# Nanobody mutations against methenyltetrahydrofolate cyclohydrolase

The target is methenyltetrahydrofolate cyclohydrolase from Alistipes sp.

Target sequence: MPKSTDAEKVLRTEAIQAATQYATEVPLRTMRVAYSAFDLLEAMAKDGNPNSLSDAGVGALAIRSAVYGAYMNVLINSADLKDLILAGNLTAEAQAIFEKTKEREISITDSIFKILKSRR

Starting nanobody, numbered sequentially rather than by antibody convention: QVQLVESGGGSVQAGGSLRLSCAASGNTFSDYVMGWFRQGPGKEREGVASINVRYGNTYYTDSVKGRFTISQDNAKNTIYLQMNSLKPEDTAMYFCAGINIRSVLDSGSKDPDYWGRGTQVTVSS

Backbone model:
């Protein structure tokens, strides 16, 4: 009977959508955690110690790399979500983190180069 | 490995209520979409209700909407089916089933991963 087939289809469809949402949220959590490390790097850059400055610069570039990779995974997985409002909310948060990461990485590395280039 | 154990079945008169339970063994209950199926005398098995444990979405077949409620207790790894306003046509063996969301994209499997042994519900007129 079509009823039995319909209910089994719905169960499978819900499981696939739940799995897809989970697979989207994992890299989004990666973006959040990586982004949160900028606070530490900004503190290191304010220390003024040359060793701390270079570590902060390398760290900022590493955060940018991690966020960019995770953002690609958010976009790949969210494309398979049938709930377009959910997909839009997930990608909007990811995009905001992605854009802020660019700004903060450049701000940190520009600040570090200004300091390093002014030393004699 | 994972076992599903139904309970709460029994006999009741039409208009009565029963609550079915399905306890899952294991510590990753939130990784499942869980559902209730039933098979009446001489009939094919049909789906009744389902719940996405991680995200809370529910589904009901039309014949039980407004009368049955599926719910979960994640601390006990258990889902429930509250059956109100029972009718003789609800008489069936009720089965719990589950699909693991972490593996569903990998395996290509289309069937539920686990089935319980069932619990009988009999509604007399």

Every binding outcome here, like every structure, is computed rather than measured.

## Trial 1: K110I

The K110I variant, modelled with the target, is seemingly a weaker binder than the starting design. In the binder's CDR3, Lys110 lies against target Arg12, with a backbone hydrogen bond between them. With isoleucine, no reliable pose emerges, leaving the cause unclear.

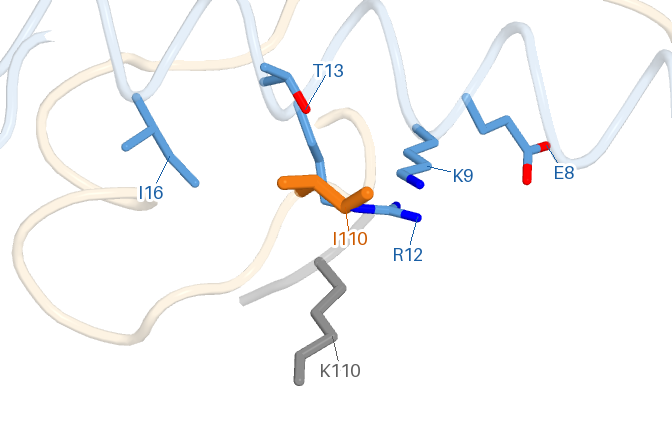
K110I laid onto the earlier pose, with the old side chain gray, the new one orange, and target residues including Glu8, Arg12 and Ile16 blue. Here and below, any dashes link polar atoms that lie close in one sampled model; some don't hold up in repeat predictions, and the text doesn't count them.

## Trial 2: I101P

For I101P, the prediction is weaker binding. Ile101 in CDR3 covers Ala15, Ala18 and Ala19, a flat nonpolar patch on the target helix. The proline variant cannot be placed with confidence; proline may both cover less of the patch and distort the loop.

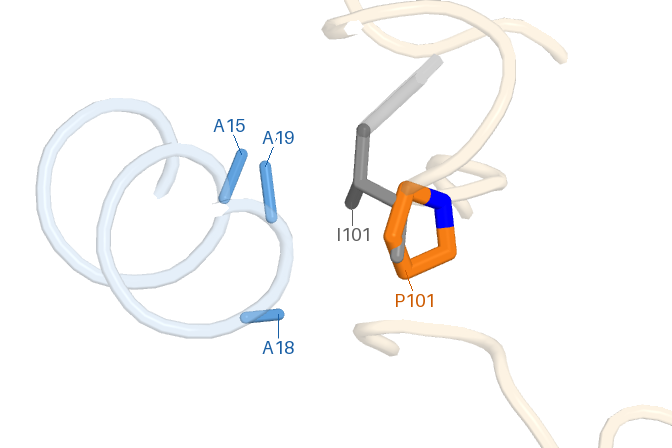
I101P beside target Ala15, Ala18 and Ala19.

## Trial 3: N57H

Relative to the best design so far, N57H makes the predicted interaction neither stronger nor weaker. Asn57 in CDR2 has no consistent partner, and histidine only grazes target Gln21, apparently too lightly to matter. The binder keeps Asn57.

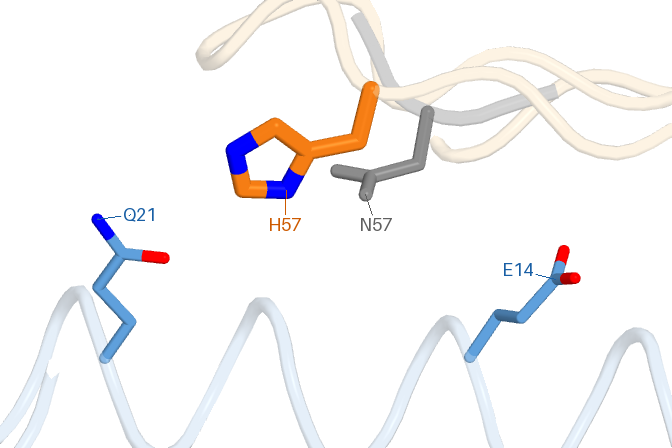
N57H with target Glu14 and Gln21.

## Trial 4: G35Y

Once G35Y is introduced, the nanobody is expected to bind more weakly. Gly35 in CDR1 just reaches target Leu11, and the tyrosine variant has no dependable pose. There may be too little room here for an aromatic ring.

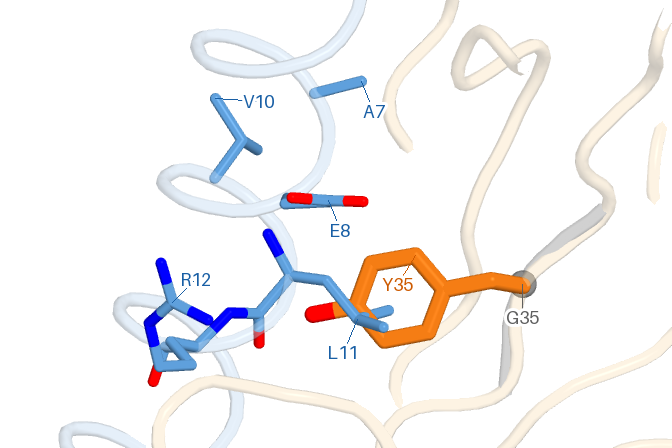
G35Y laid onto the earlier pose, near target Glu8, Val10 and Leu11.

## Trial 5: N52R

Modelled in the complex, the N52R variant appears to be a far stronger binder and becomes the best design so far. Asn52 in CDR2 only brushes target Ala18, whereas arginine rests against it and forms a salt bridge with target Glu14. Its length and positive charge probably let it use both the nonpolar patch and the neighbouring acid. Binder Pro112 and Trp115 also gain contact with target Glu8.

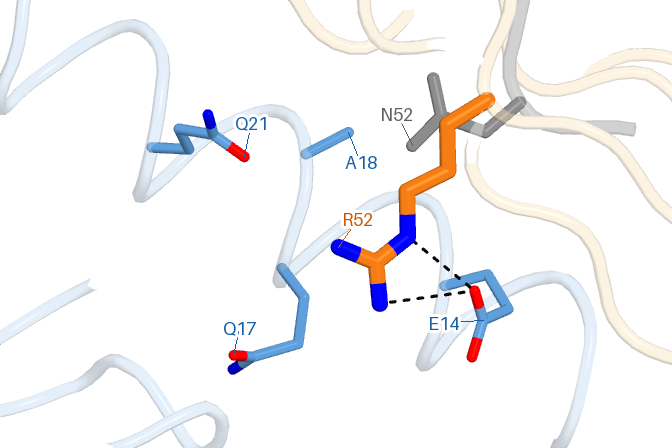
N52R among target Glu14, Gln17, Ala18 and Gln21.

## Trial 6: K110Y

The computed verdict on K110Y is weaker binding. In the N52R design, binder Lys110 only skims target Arg12, while tyrosine lies against both Arg12 and Ile16. Elsewhere, binder Val33 loses target Leu11, and binder Phe37 and Asp111 part from target Glu8. The lost packing may outweigh what the ring adds.

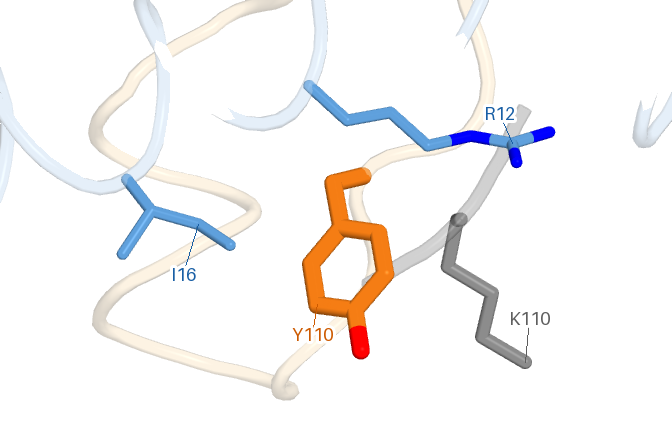
K110Y next to target Arg12 and Ile16.

## Trial 7: Y59I

Compared with the best design so far, Y59I weakens the predicted interaction. Tyr59 in CDR2 sits against target Val10; isoleucine gives that up and hardly reaches target Glu14. Binder Val104 gains target Arg12, but binder Phe37 and Pro112 lose target Glu8. A short, branched, nonpolar side chain may be a poor match beside the acidic Glu14.

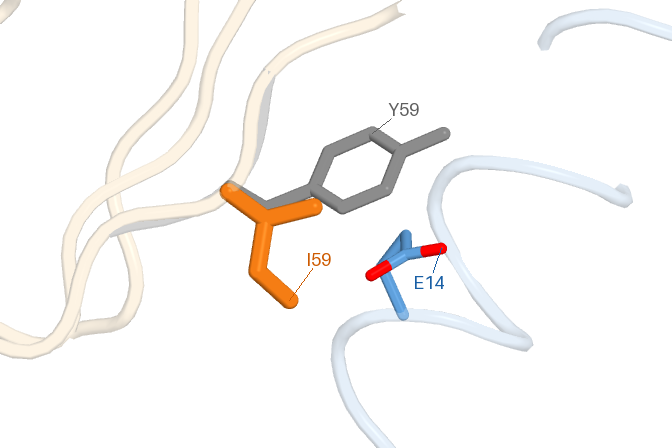
Y59I near target Glu14, with the old binder laid onto the new pose.

## Trial 8: K110R

With K110R in place, the nanobody is predicted to bind less tightly. Arginine makes fuller contact with target Arg12 than lysine does, bringing two positive charges close together. Binder Arg52 and Tyr55 gain packing on target Gln17 and Tyr22 respectively, while binder Val33 again loses target Leu11. Repulsion may contribute, but it cannot explain the isoleucine and tyrosine results. Lysine's slim, flexible chain may simply fit best.

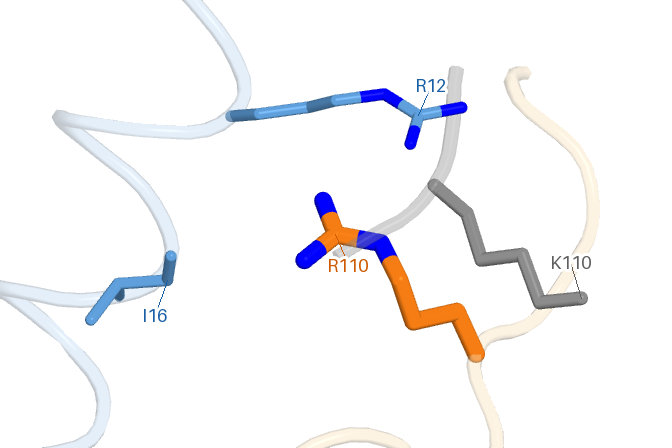
K110R by target Arg12 and Ile16, with the old binder laid onto the new pose.

## Trial 9: Y55P

The modelled Y55P variant looks like a far weaker binder. Tyr55 in CDR2 contacts target Ala18, Gln21 and Glu25, and hydrogen-bonds to Glu25 and the backbone of target Tyr22. Proline yields no trustworthy pose, plausibly because it supplies neither the broad ring nor the hydroxyl and also constrains the loop.

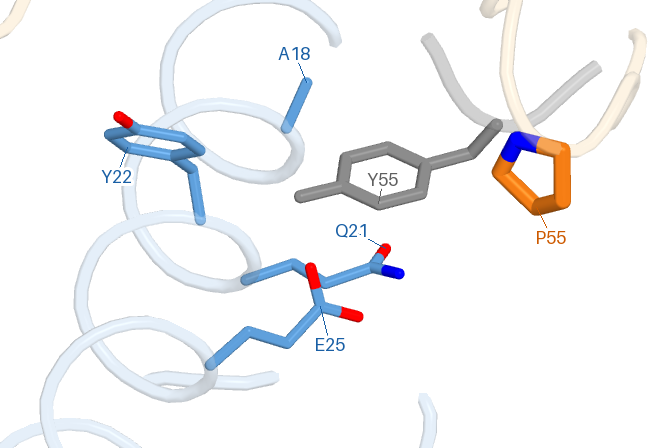
Y55P with target Ala18, Gln21, Tyr22 and Glu25.

## Trial 10: D111E

For D111E, the prediction is stronger binding, and the mutation is carried forward with N52R. Asp111 in CDR3 sits near the like charge of target Glu8, and so does the glutamate that replaces it. Binder Val33 also loses its contact with target Leu11. These contacts do not explain the gain.

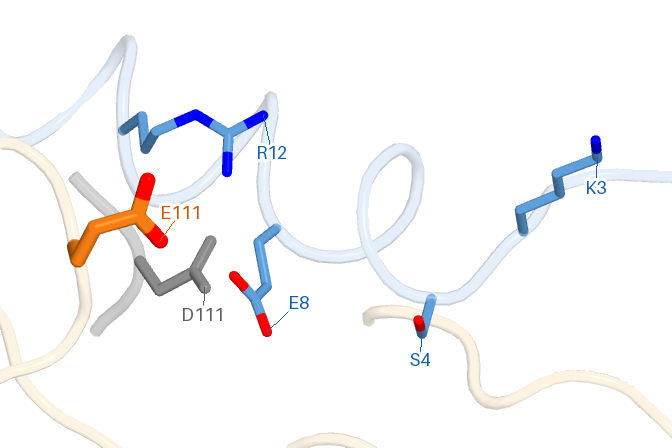
D111E near target Lys3, Ser4, Glu8 and Arg12.

## Trial 11: Y59Q

Against the best design so far, Y59Q leaves predicted binding about the same and is not kept. Like isoleucine, glutamine trades tyrosine's contact with target Val10 for a faint one with Glu14. The pose shifts: among other changes, binder Phe37 moves from target Glu8 to Val10, binder Arg45 gains target Ala7, and binder Tyr55 loses target Ala18. Glutamine's polarity or the new pose may compensate, though isoleucine was tried without D111E.

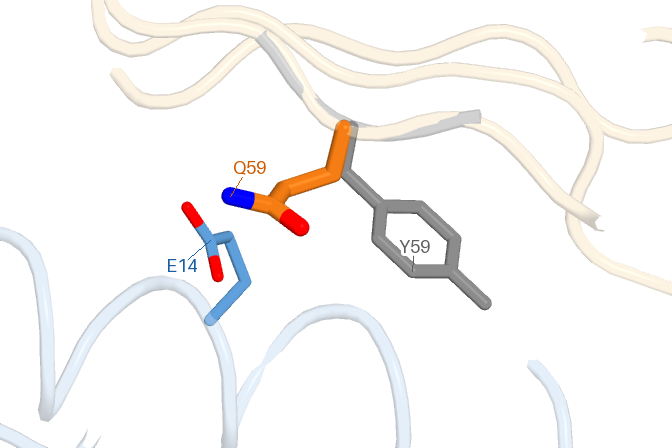
Y59Q beside target Glu14, with the old binder laid onto the new pose.

## Trial 12: L105G

Once L105G is made, predicted binding becomes far weaker. Leu105 in CDR3 nestles against target Ala19, Tyr22 and Ala23, whereas glycine holds no lasting contact. Neighbouring contacts rearrange, with binder Ile101 leaving target Tyr22, binder Val104 leaving target Ala19, and both gaining target Ala15. Leucine probably anchors the loop on this hydrophobic stretch.

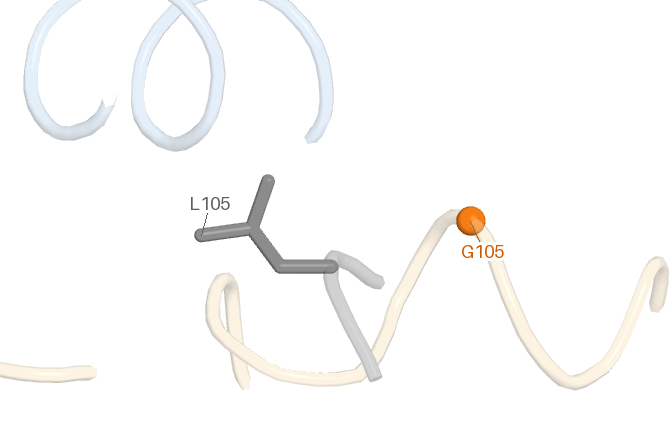
L105G, with the old binder laid onto the new pose and no target residue close enough to draw.

## Trial 13: S50F

In the modelled complex, the S50F variant seems a much weaker binder. Ser50 in CDR2 lightly touches target Leu11 and Glu14; phenylalanine presses against both and against Val10. Although some contacts form elsewhere, binder Phe37 loses target Glu8, and binder Tyr55 loses target Ala18 and its hydrogen bond to the Tyr22 backbone. The added bulk may push more useful contacts out of place.

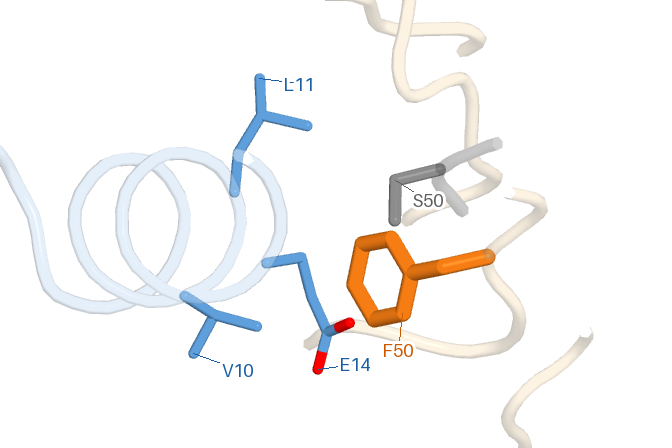
S50F with target Val10, Leu11 and Glu14.

## Trial 14: I99T

The computed verdict on I99T is far weaker binding. Ile99 in CDR3 spans target Leu11, Arg12 and Ala15, while the smaller, more polar threonine keeps only Ala15. Despite gains in CDR1 and CDR2, binder Ile101 and Leu105 lose target Tyr22, and binder Val104 loses target Ala19. Isoleucine's hydrophobic bulk likely helps seat the whole loop.

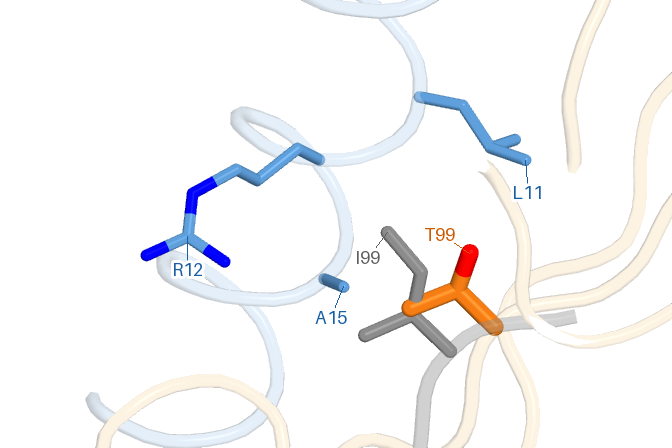
I99T facing target Leu11, Arg12 and Ala15.

## Trial 15: L105I

Relative to the best design so far, L105I makes the predicted interaction far weaker. Isoleucine retains leucine's contacts with target Ala19 and Tyr22 but misses Ala23. Together with the glycine result, this suggests that shape matters as well as hydrophobicity, although the contact change is small for so large a drop.

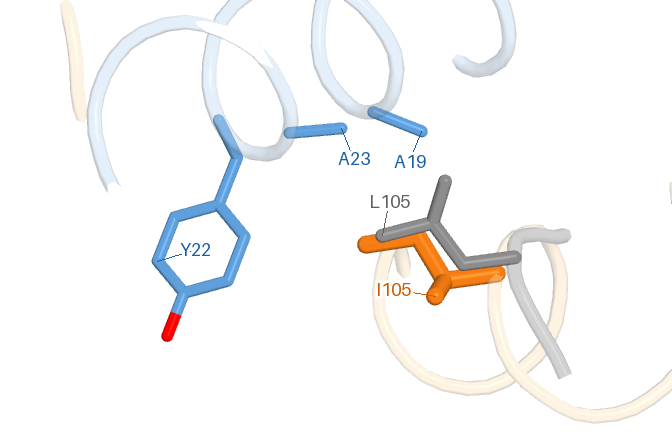
L105I alongside target Ala19, Tyr22 and Ala23.

## Trial 16: I99S

With I99S introduced, the nanobody is expected to bind far more weakly. No convincing pose is found, so the new contacts are unknown. Serine is smaller still than threonine and presumably also cannot replace isoleucine's packing against target Leu11, Arg12 and Ala15.

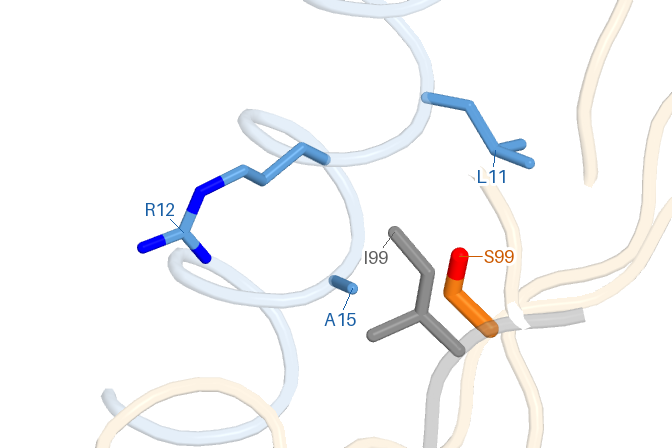
I99S with target Leu11, Arg12 and Ala15.

## Trial 17: D113A

The D113A variant, modelled with the target, is seemingly a stronger binder and is kept. Asp113 in CDR3 has no stable target contact, and alanine only brushes target Glu8, Leu11 and Arg12. The pose shifts, with changes that include binder Phe37 trading target Glu8 for Val10 and binder Arg45 reaching target Pro2. Removing a negative charge near Glu8 may help. The shift alone is a doubtful explanation, since Y59Q brings a similar one without a gain.

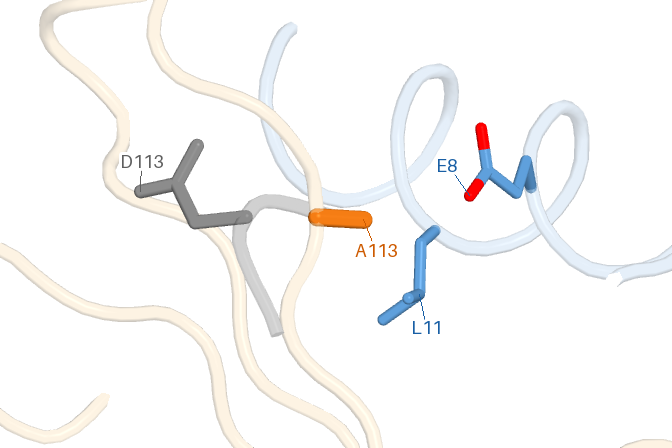
D113A near target Glu8 and Leu11, with the old binder laid onto the new pose.

## N52R, D111E and D113A together

The best design overall carries N52R, D111E and D113A. It is predicted to bind far better than the starting nanobody, and its interface is modelled with confidence.

Final sequence: QVQLVESGGGSVQAGGSLRLSCAASGNTFSDYVMGWFRQGPGKEREGVASIRVRYGNTYYTDSVKGRFTISQDNAKNTIYLQMNSLKPEDTAMYFCAGINIRSVLDSGSKEPAYWGRGTQVTVSS

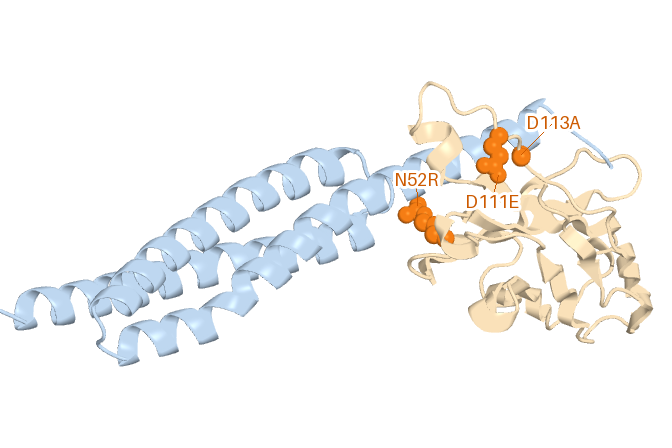
The whole final complex, with the target pale blue, the binder pale orange and the side chains that differ from the start as orange spheres.

## What this target wants from a binder

The predictions favor hydrophobic CDR3 side chains along the target's helical face around Leu11, Ala15, Ala18 and Ala19. Binder Ile99, Ile101 and Leu105 fill this role, and even isoleucine is a poor substitute at 105. In CDR2, they favor a long, positive side chain at 52 to pair with target Glu14, and tyrosine at 55 against target Gln21, Tyr22 and Glu25.

Near target Glu8, the models prefer alanine to aspartate at binder position 113 and, for unclear reasons, glutamate to aspartate at 111. Lysine outperforms every replacement tried at 110, and position 59 accepts tyrosine or glutamine.

In the binder, the predictions argue against aromatic bulk at 35 or 50, proline at 55 or 101, isoleucine at 59, and smaller side chains at 99 or 105. Extra local contact, as with S50F or K110Y, is not favored when it comes at the expense of packing elsewhere.